Worked problems in binder design: a minibinder against a DksA C4-type domain protein

The target is the DksA C4-type domain-containing protein from Streptomyces, and the binder is a minibinder of 86 residues. Every structure and every ranking below comes from a prediction model, not from a laboratory measurement.

Target sequence: MSDLSRSERIRLNEGLRDWLAYQLRQTERTLDELKREEEEDRRRREVARIEMSWKLQPARVEGAQPMLHRGNCGLYRTQLGYLDKEHVVIALEEFPELVMCEVCAPWGSLGIPRPPGQPGE

Starting binder sequence: RARELMRALLMSFFLSNFGDEEGLGEDEVEKIIDEILDKVDFDEFMKRARRRAGGGESAFDQFHKLYMQLAGELRDRLEALLKEKQ

The target site is a mixed surface. A helix offers the charged residues Arg42, Glu46 and Arg49. Beside it lie Leu56, Pro58, Pro66, Leu80 and Leu83, which are greasy. A second helix brings His87, Ile90, Ala91 and Glu94, and leads into Phe95 and Glu97. The binder meets this surface mainly with its first and fourth helices and the loop before the fourth, while its third helix adds a few contacts. The starting design is the first current lead, and each mutant is compared with the lead of its moment.

Problem 1: The binder's Glu4 sits near the start of helix 1. What does glutamine in place of Glu4 do?

Solution: The swap is predicted to leave the complex about as stable as before, so the lead stays. Glu4 lies near the target's Glu86, a like charge, and packs against His87 and Ile90. Gln4 hydrogen-bonds to Glu86 and keeps Ile90, but loses His87. Easing the repulsion may simply offset the lost contact.

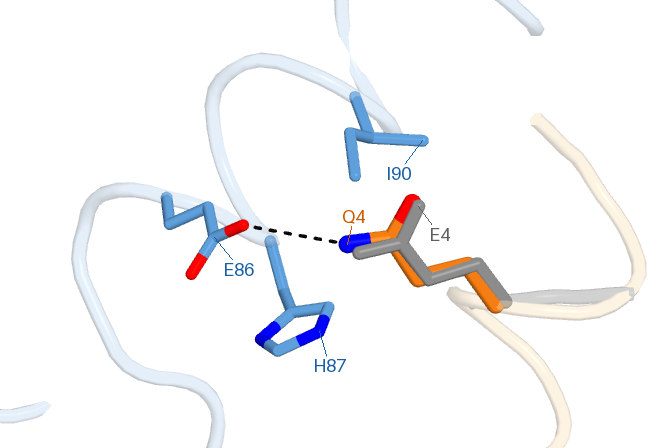
Close-up of glutamine in place of Glu4, with the old side chain gray, the new one orange, and the target's Glu86, His87 and Ile90 blue. The close-ups each come from a single predicted structure, whose polar contacts are dashed; some don't hold up in repeat predictions, and the text doesn't count them.

Problem 2: Asp61 lies early in helix 4 of the binder. What follows from tyrosine in place of Asp61?

Solution: This mutant ranks level with the current lead, which is kept. The side chain of Asp61 hydrogen-bonds to the backbone of the target's Ala59; Tyr61 only grazes that residue. Elsewhere, the binder's Asp20 gains a contact with Arg42 and its Ser58 loses one with Glu97. The bond to Ala59 is probably not critical by itself.

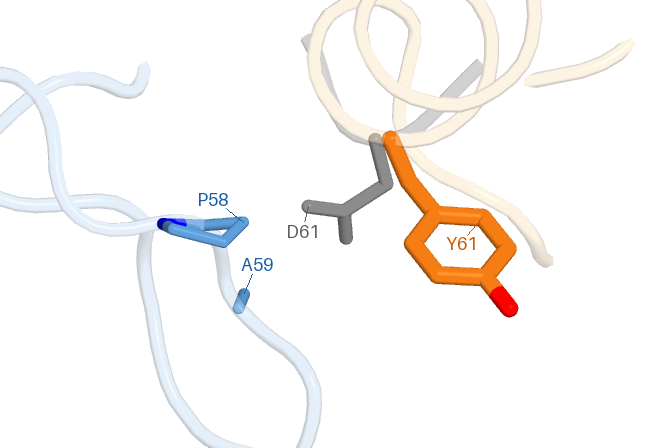
Close-up of tyrosine in place of Asp61, with the target's Pro58 and Ala59.

Problem 3: Four swaps arrive together: arginine in place of Glu4, arginine in place of Leu5, glutamate in place of Ser12, and histidine in place of Phe60. The first three are in helix 1, the last in helix 4. How does the group fare?

Solution: It ranks far worse, and the lead is unchanged. In the lead, Leu5 packs on Leu83, His87, Ala91 and Phe95, while Phe60 packs on Leu56, Pro58, Pro66, Leu80, Phe95 and Glu97. The model finds no dependable pose for the mutant, so no new contacts can be read. Charge at Leu5's greasy contacts is one plausible cause, but the four swaps cannot be separated.

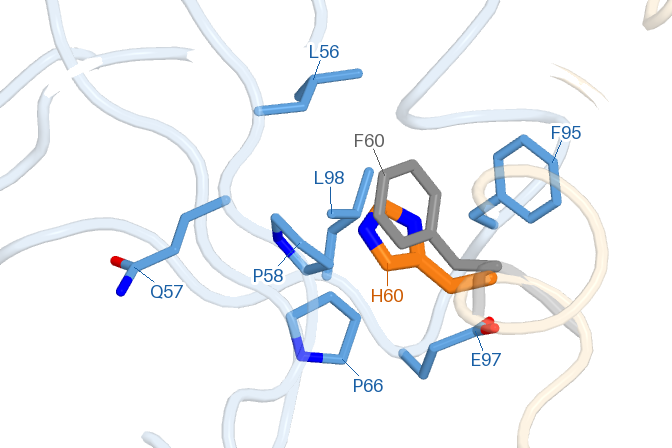
Close-up of histidine in place of Phe60, laid onto the earlier design's pose, with target residues including Leu56, Pro58, Pro66, Phe95 and Glu97.

Problem 4: Return to position 4. What does phenylalanine in place of Glu4 do?

Solution: It is expected to leave affinity about where it was, and the lead stands. Glu4's contacts with His87 and Ile90 shrink to a light touch on His87. The large ring finds little to hold, yet the ranking does not suffer, which suggests that this position is tolerant.

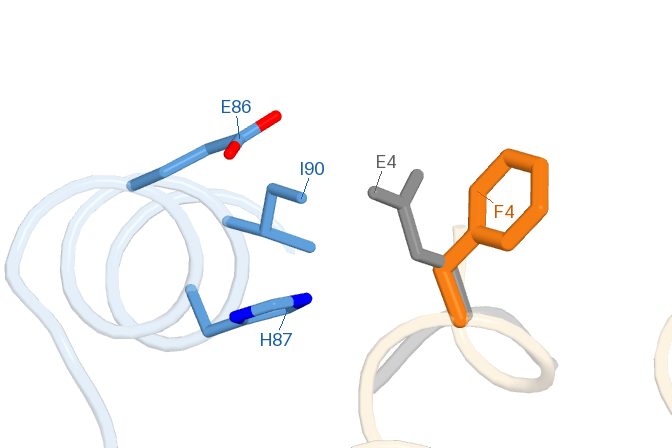
Close-up of phenylalanine in place of Glu4, with the target's Glu86, His87 and Ile90.

Problem 5: Another group combines threonine in place of Glu4, aspartate in place of Leu5, alanine in place of Gly56 in the loop before helix 4, and aspartate in place of Phe60. What happens?

Solution: The group is predicted to destabilize the complex severely, so it is dropped. Again no trustworthy pose emerges. The lead's Gly56 only brushes Glu62 and Gly63, whereas Leu5 and Phe60 both rest on broad greasy surface. Putting acids at those two places likely costs the most, though the group does not prove it.

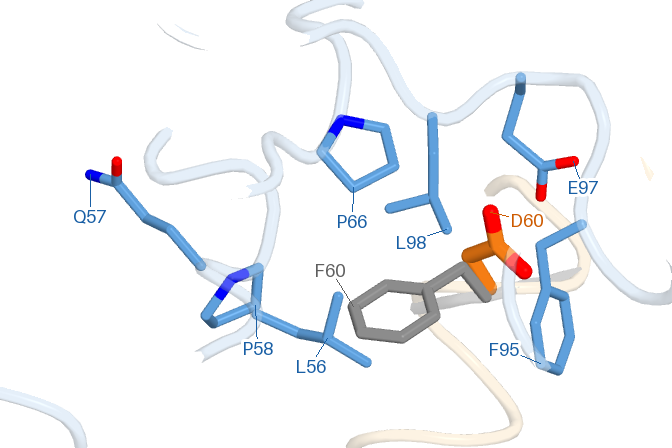
Close-up of aspartate in place of Phe60, laid onto the earlier design's pose, with target residues including Leu56, Pro58, Pro66, Phe95 and Glu97.

Problem 6: Leu15 is in helix 1. What does methionine in place of Leu15 change?

Solution: Nothing of note; the mutant ranks about equal and the lead remains. Neither side chain makes a steady contact with the target. One greasy residue replaces another away from the contacts, so a flat result is unsurprising.

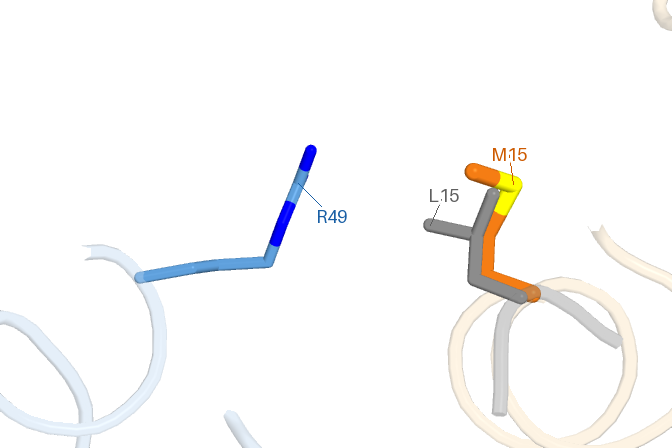
Close-up of methionine in place of Leu15, with the target's Arg49.

Problem 7: Asp20 sits in the loop after helix 1. What does glutamine in place of Asp20 do?

Solution: It is expected neither to help nor to hurt, and the lead is retained. Both Asp20 and Gln20 only skim the target's Arg42, and the binder's Arg1 loses its contact with Ile90. With so light a touch at the start, removing the negative charge probably has little to undo.

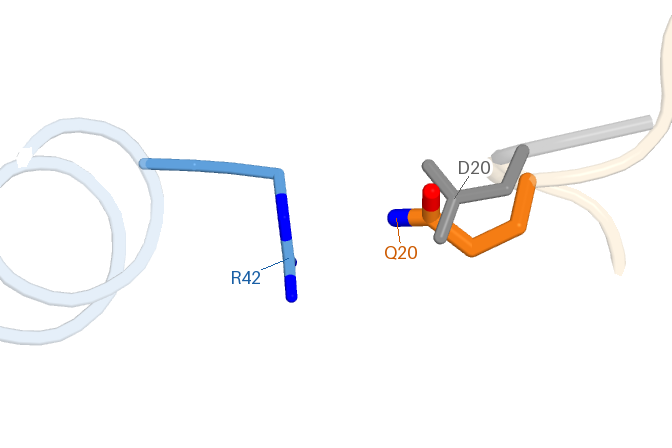
Close-up of glutamine in place of Asp20, with the target's Arg42.

Problem 8: Consider histidine in place of Arg1, asparagine in place of Leu5, valine in place of Ala8, and glutamate in place of Gly56, all at once. Does the binder cope?

Solution: It does not: the mutant ranks far worse, and the lead is untouched. Arg1 packs on Ile90, Ala8 on His87, and Leu5 on its greasy cluster, but the mutant gives no pose firm enough to compare. Polar Asn5 may suit that cluster poorly, though any of the four swaps could share the blame.

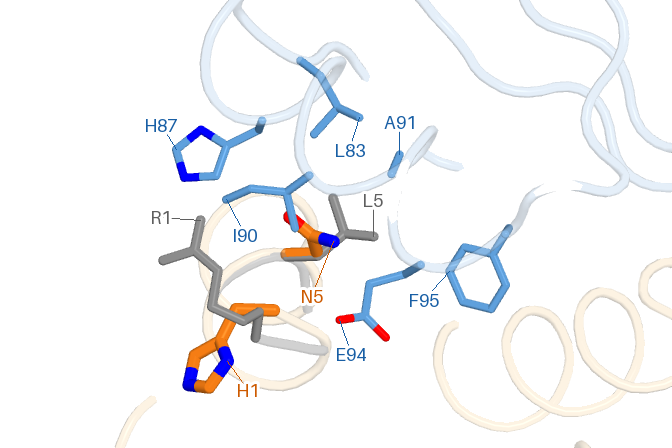
Close-up of asparagine in place of Leu5 and histidine in place of Arg1, laid onto the earlier design's pose, with target residues including Leu83, His87, Ile90, Ala91 and Phe95.

Problem 9: Position 60, in helix 4, is now changed alone. What does tyrosine in place of Phe60 do?

Solution: The swap ranks better, and this mutant becomes the current lead. Tyr60 still packs on Leu56, Pro58, Pro66 and Phe95, and its backbone still hydrogen-bonds to Glu97, but it gives up packing on Leu80 and Glu97. Elsewhere Phe13 reaches Leu80, Asp20 packs on Arg42 and Asp61 packs on Ala59, while His64 loses Leu80. Tyrosine keeps the aromatic ring, which probably preserves the fit; the contacts do not clearly show where the gain arises.

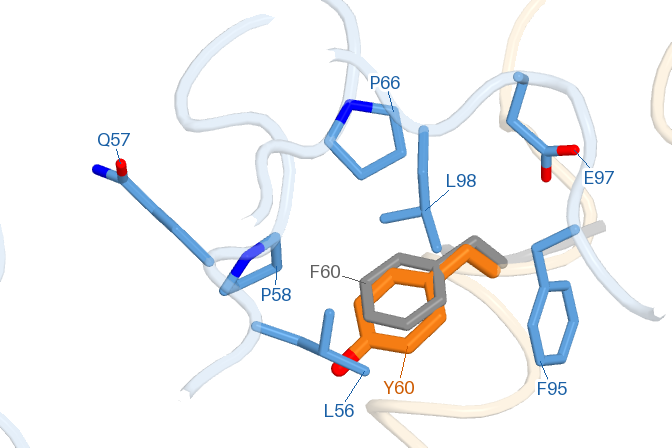
Close-up of tyrosine in place of Phe60, with target residues including Leu56, Pro58, Pro66, Phe95 and Glu97.

Problem 10: On the new lead, what does asparagine in place of Asp61 do?

Solution: It is predicted to leave stability essentially unchanged, and the lead holds. Asn61 keeps the side-chain hydrogen bond to the backbone of Ala59, still packs there, and adds Pro58. Meanwhile the binder's Tyr67 loses its hydrogen bond to the backbone of Leu80. Asparagine is close to aspartate in size and also polar, which likely explains the easy exchange.

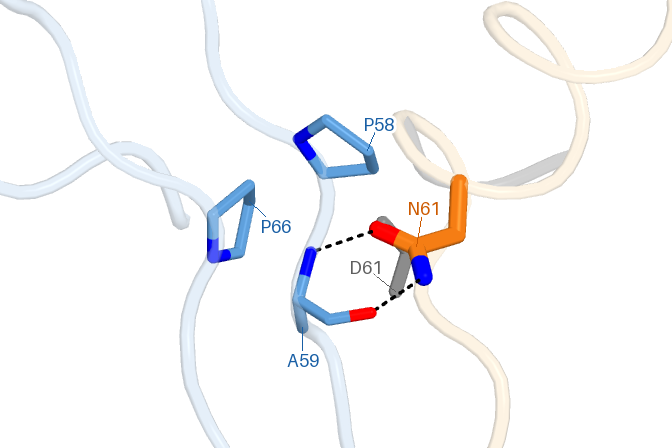
Close-up of asparagine in place of Asp61, with the target's Pro58, Ala59 and Pro66.

Problem 11: What does lysine in place of Gly56, in the loop before helix 4, achieve alone?

Solution: The mutant ranks about the same, so the lead is not replaced. Gly56 hardly meets Glu62 and Gly63, while Lys56 packs on Glu62. Opposite charges should make this a friendly pairing, but here it is not enough to shift the ranking.

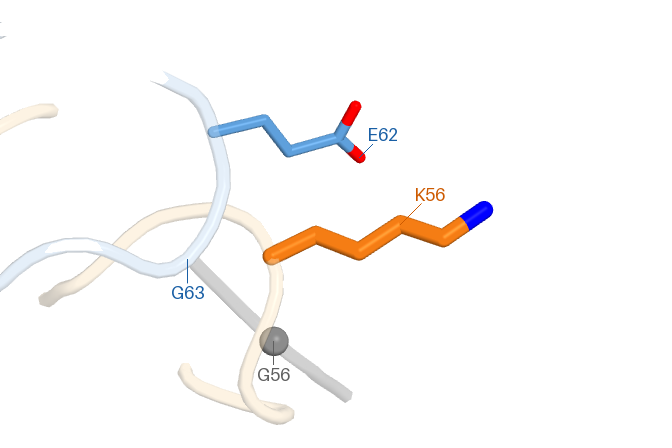
Close-up of lysine in place of Gly56, with the target's Glu62 and Gly63.

Problem 12: Four swaps come together: methionine in place of Ser12, proline in place of Asp20, glutamate in place of Ala59 at the start of helix 4, and phenylalanine in place of Tyr60. What is the result?

Solution: The group is expected to reduce affinity greatly, and the lead survives. Met12 keeps Tyr82 but loses the hydrogen bond to its backbone. Pro20 loses Asp20's packing and salt bridge with Arg42. Glu59 still packs on Phe95, but sits near Glu97 without Ala59's backbone hydrogen bond to it. Phe60 keeps all of Tyr60's contacts. Repulsion between Glu59 and Glu97 may contribute, but no single swap can be held responsible.

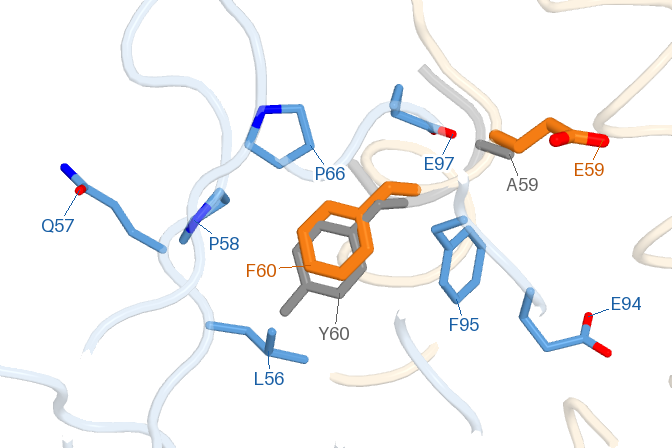
Close-up of phenylalanine in place of Tyr60 and glutamate in place of Ala59, with target residues including Leu56, Pro58, Pro66, Phe95 and Glu97.

Problem 13: Now take threonine in place of Ser16 in helix 1, with three swaps in helix 4: proline in place of Ala59, asparagine in place of Asp61, and alanine in place of Lys83. Does this group move the ranking?

Solution: Not appreciably, and the lead continues. Pro59 packs on Phe95 and Glu97 but loses the backbone hydrogen bond to Glu97. Asn61 keeps Ala59 and adds Pro58, Thr16 makes only light contacts, and position 83 has no steady contact either way. Asn17 gains a hydrogen bond to the backbone of Gln79 as Tyr67 loses one to Leu80. The gains and losses appear to balance.

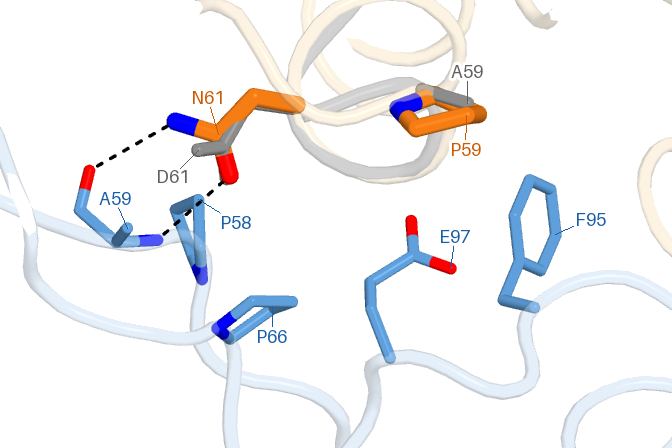
Close-up of asparagine in place of Asp61 and proline in place of Ala59, with the target's Pro58, Ala59, Pro66, Phe95 and Glu97.

Problem 14: Ala8 lies in helix 1. What happens with leucine in place of Ala8?

Solution: The swap ranks worse, and the lead is kept. Leu8 retains Ala8's packing on His87 and adds Leu83, yet Leu5 loses Phe95 and Asp20 loses Arg42. The bulkier side chain perhaps disturbs its neighbors' fit.

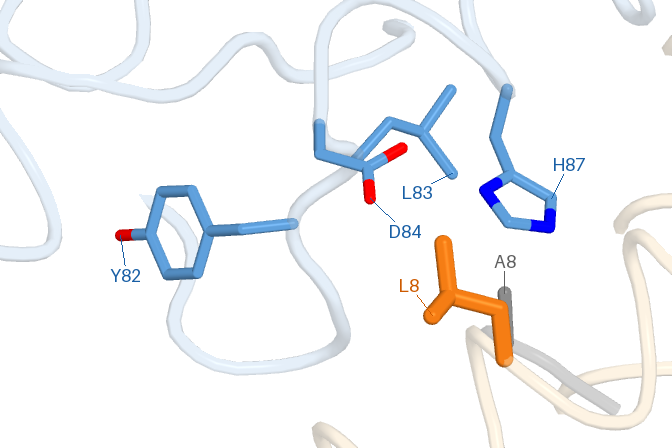
Close-up of leucine in place of Ala8, with the target's Tyr82, Leu83, Asp84 and His87.

Problem 15: His64 is in helix 4. What does isoleucine in place of His64 do?

Solution: It is predicted to destabilize the complex strongly, leaving the lead in place. His64 packs on Pro58; Ile64 packs on Leu80 instead. Tyr60 gains Glu97 and Leu98, but Phe13 loses Leu80, and Asp20 loses both its packing and its salt bridge with Arg42. Losing the aromatic ring beside Pro58 may matter, but these contacts do not fully account for so large a drop.

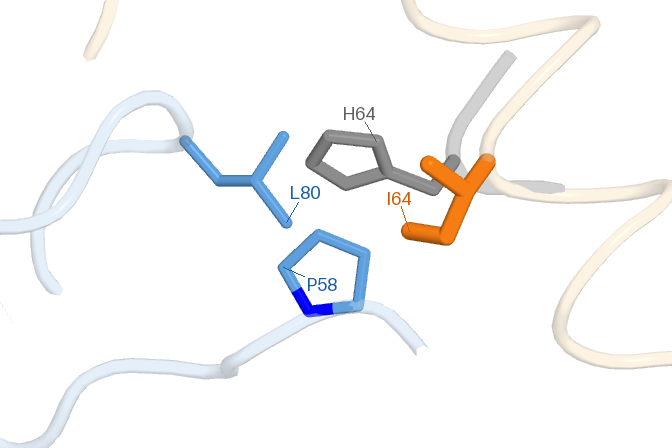
Close-up of isoleucine in place of His64, with the target's Pro58 and Leu80.

Problem 16: What does aspartate in place of Tyr60 do when tried alone?

Solution: This mutant ranks worse, and the lead stays. Asp60 keeps Pro66 and Phe95 but loses Leu56, Pro58 and the backbone hydrogen bond to Glu97. Its side chain does bond to the backbone of Ala59, and Asp61 forms a salt bridge with the target's Arg60. The likely cost is a small acid, close to the like-charged Glu97, where a broad ring used to pack.

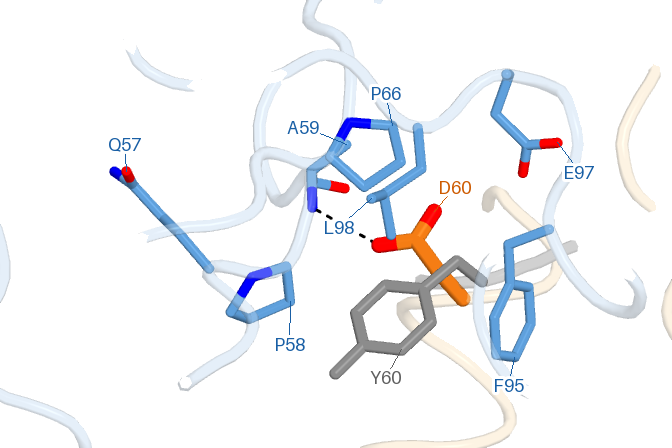
Close-up of aspartate in place of Tyr60, with target residues including Pro58, Ala59, Pro66, Phe95 and Glu97.

Problem 17: Arg50 is in helix 3. Can isoleucine in place of Arg50 serve as well?

Solution: In prediction, yes: the ranking is about the same, though the lead is not displaced. Arg50 forms a salt bridge with Glu94 and hydrogen-bonds to its backbone; Ile50 has no steady contact. Tyr67 also loses its bond to the backbone of Leu80. The salt bridge probably adds little net benefit, though the contacts alone would suggest a loss.

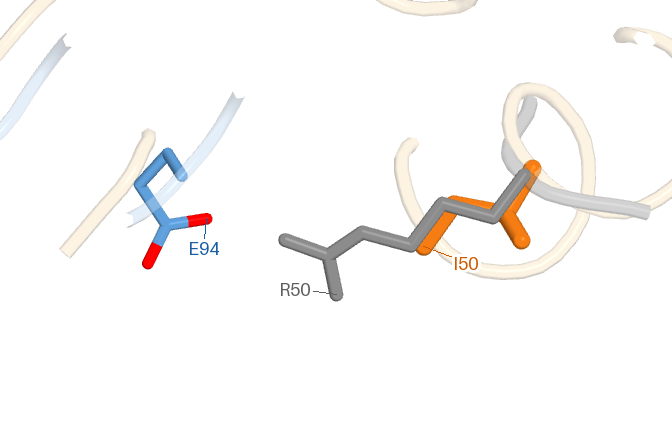
Close-up of isoleucine in place of Arg50, with the target's Glu94.

Problem 18: What comes of lysine in place of Arg1, isoleucine in place of Ala2, methionine in place of Ala8, and glutamine in place of Tyr60, made together?

Solution: The group is expected to hurt badly, and the lead remains. Several contacts are gained: Lys1 forms a salt bridge with Glu93, Ile2 packs on Glu94 and Phe95, and Met8 adds Leu83 and Asp84 to His87. Gln60, however, loses Leu56 and Pro58, and Leu5 loses Phe95. Replacing the ring at position 60 is one possible cause, but the group leaves the question open.

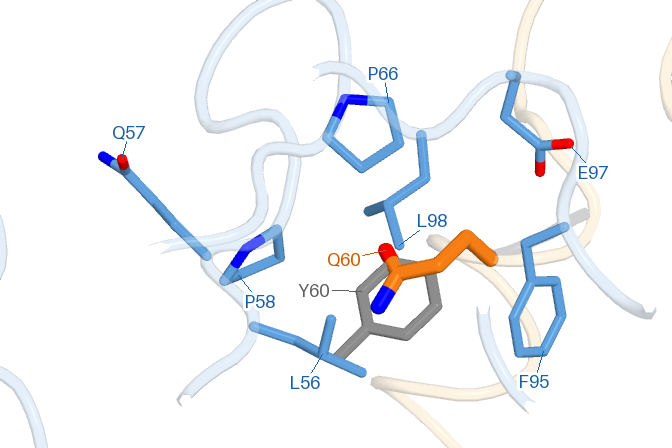
Close-up of glutamine in place of Tyr60, with target residues including Leu56, Pro58, Pro66, Phe95 and Glu97.

Problem 19: The next group has glutamine in place of Leu15, proline in place of Gly55, lysine in place of Gly56, and glutamine in place of Tyr67 in helix 4. Where does it rank?

Solution: It ranks better and becomes the current lead. Lys56 packs on Glu62 and forms a salt bridge with it, Pro55 makes a backbone hydrogen bond with Gly63, and Gln15 just touches Arg49. Gln67 keeps Leu80 but loses the bond to its backbone. Glu4 now hydrogen-bonds to His87, Asn17 to the backbone of Gln79, and His64 packs on Leu80. Opposite charges at Lys56 and Glu62 may help, but lysine alone was neutral on the same lead, so the gain cannot be credited to it alone.

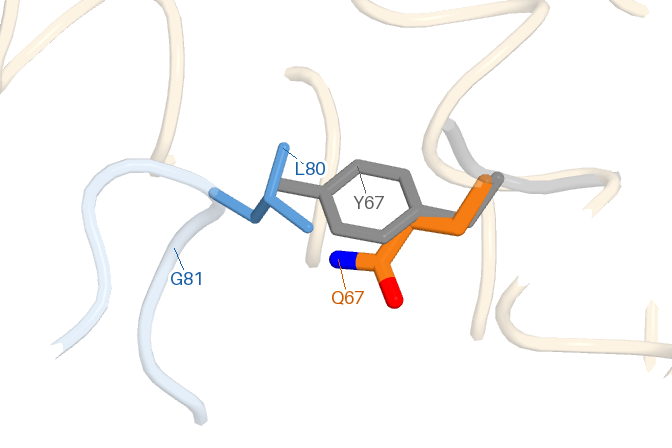
Close-up of glutamine in place of Tyr67, with the target's Leu80 and Gly81.

This last mutant is the overall best. It carries Gln15, Pro55, Lys56, Tyr60 and Gln67, and ranks better than the starting design.

Final binder sequence: RARELMRALLMSFFQSNFGDEEGLGEDEVEKIIDEILDKVDFDEFMKRARRRAGPKESAYDQFHKLQMQLAGELRDRLEALLKEKQ

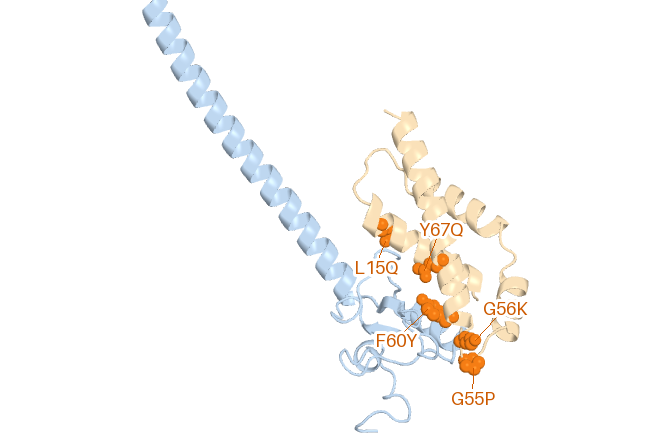
The whole final complex, with the target pale blue, the binder pale orange, and the side chains that differ from the start shown as orange spheres.

What does this target want from a binder? The predictions favor an aromatic side chain at position 60, against Leu56, Pro58, Pro66 and Phe95: tyrosine ranks above phenylalanine, and aspartate alone ranks worse. They favor keeping small Ala8 beside His87, since leucine hurts, and keeping His64 near Pro58 and Leu80, since isoleucine hurts greatly. Leu5 appears to need a greasy side chain against Leu83, His87, Ala91 and Phe95; every polar or charged replacement falls in a failing group, so this is likely rather than shown. Lysine at position 56 suits Glu62, but its benefit appears only in company. Positions 4 and 61 accept varied side chains, and Arg50 can be replaced without a predicted loss. What to avoid is an acid at position 60, close to Glu97, and, more tentatively, one at position 59.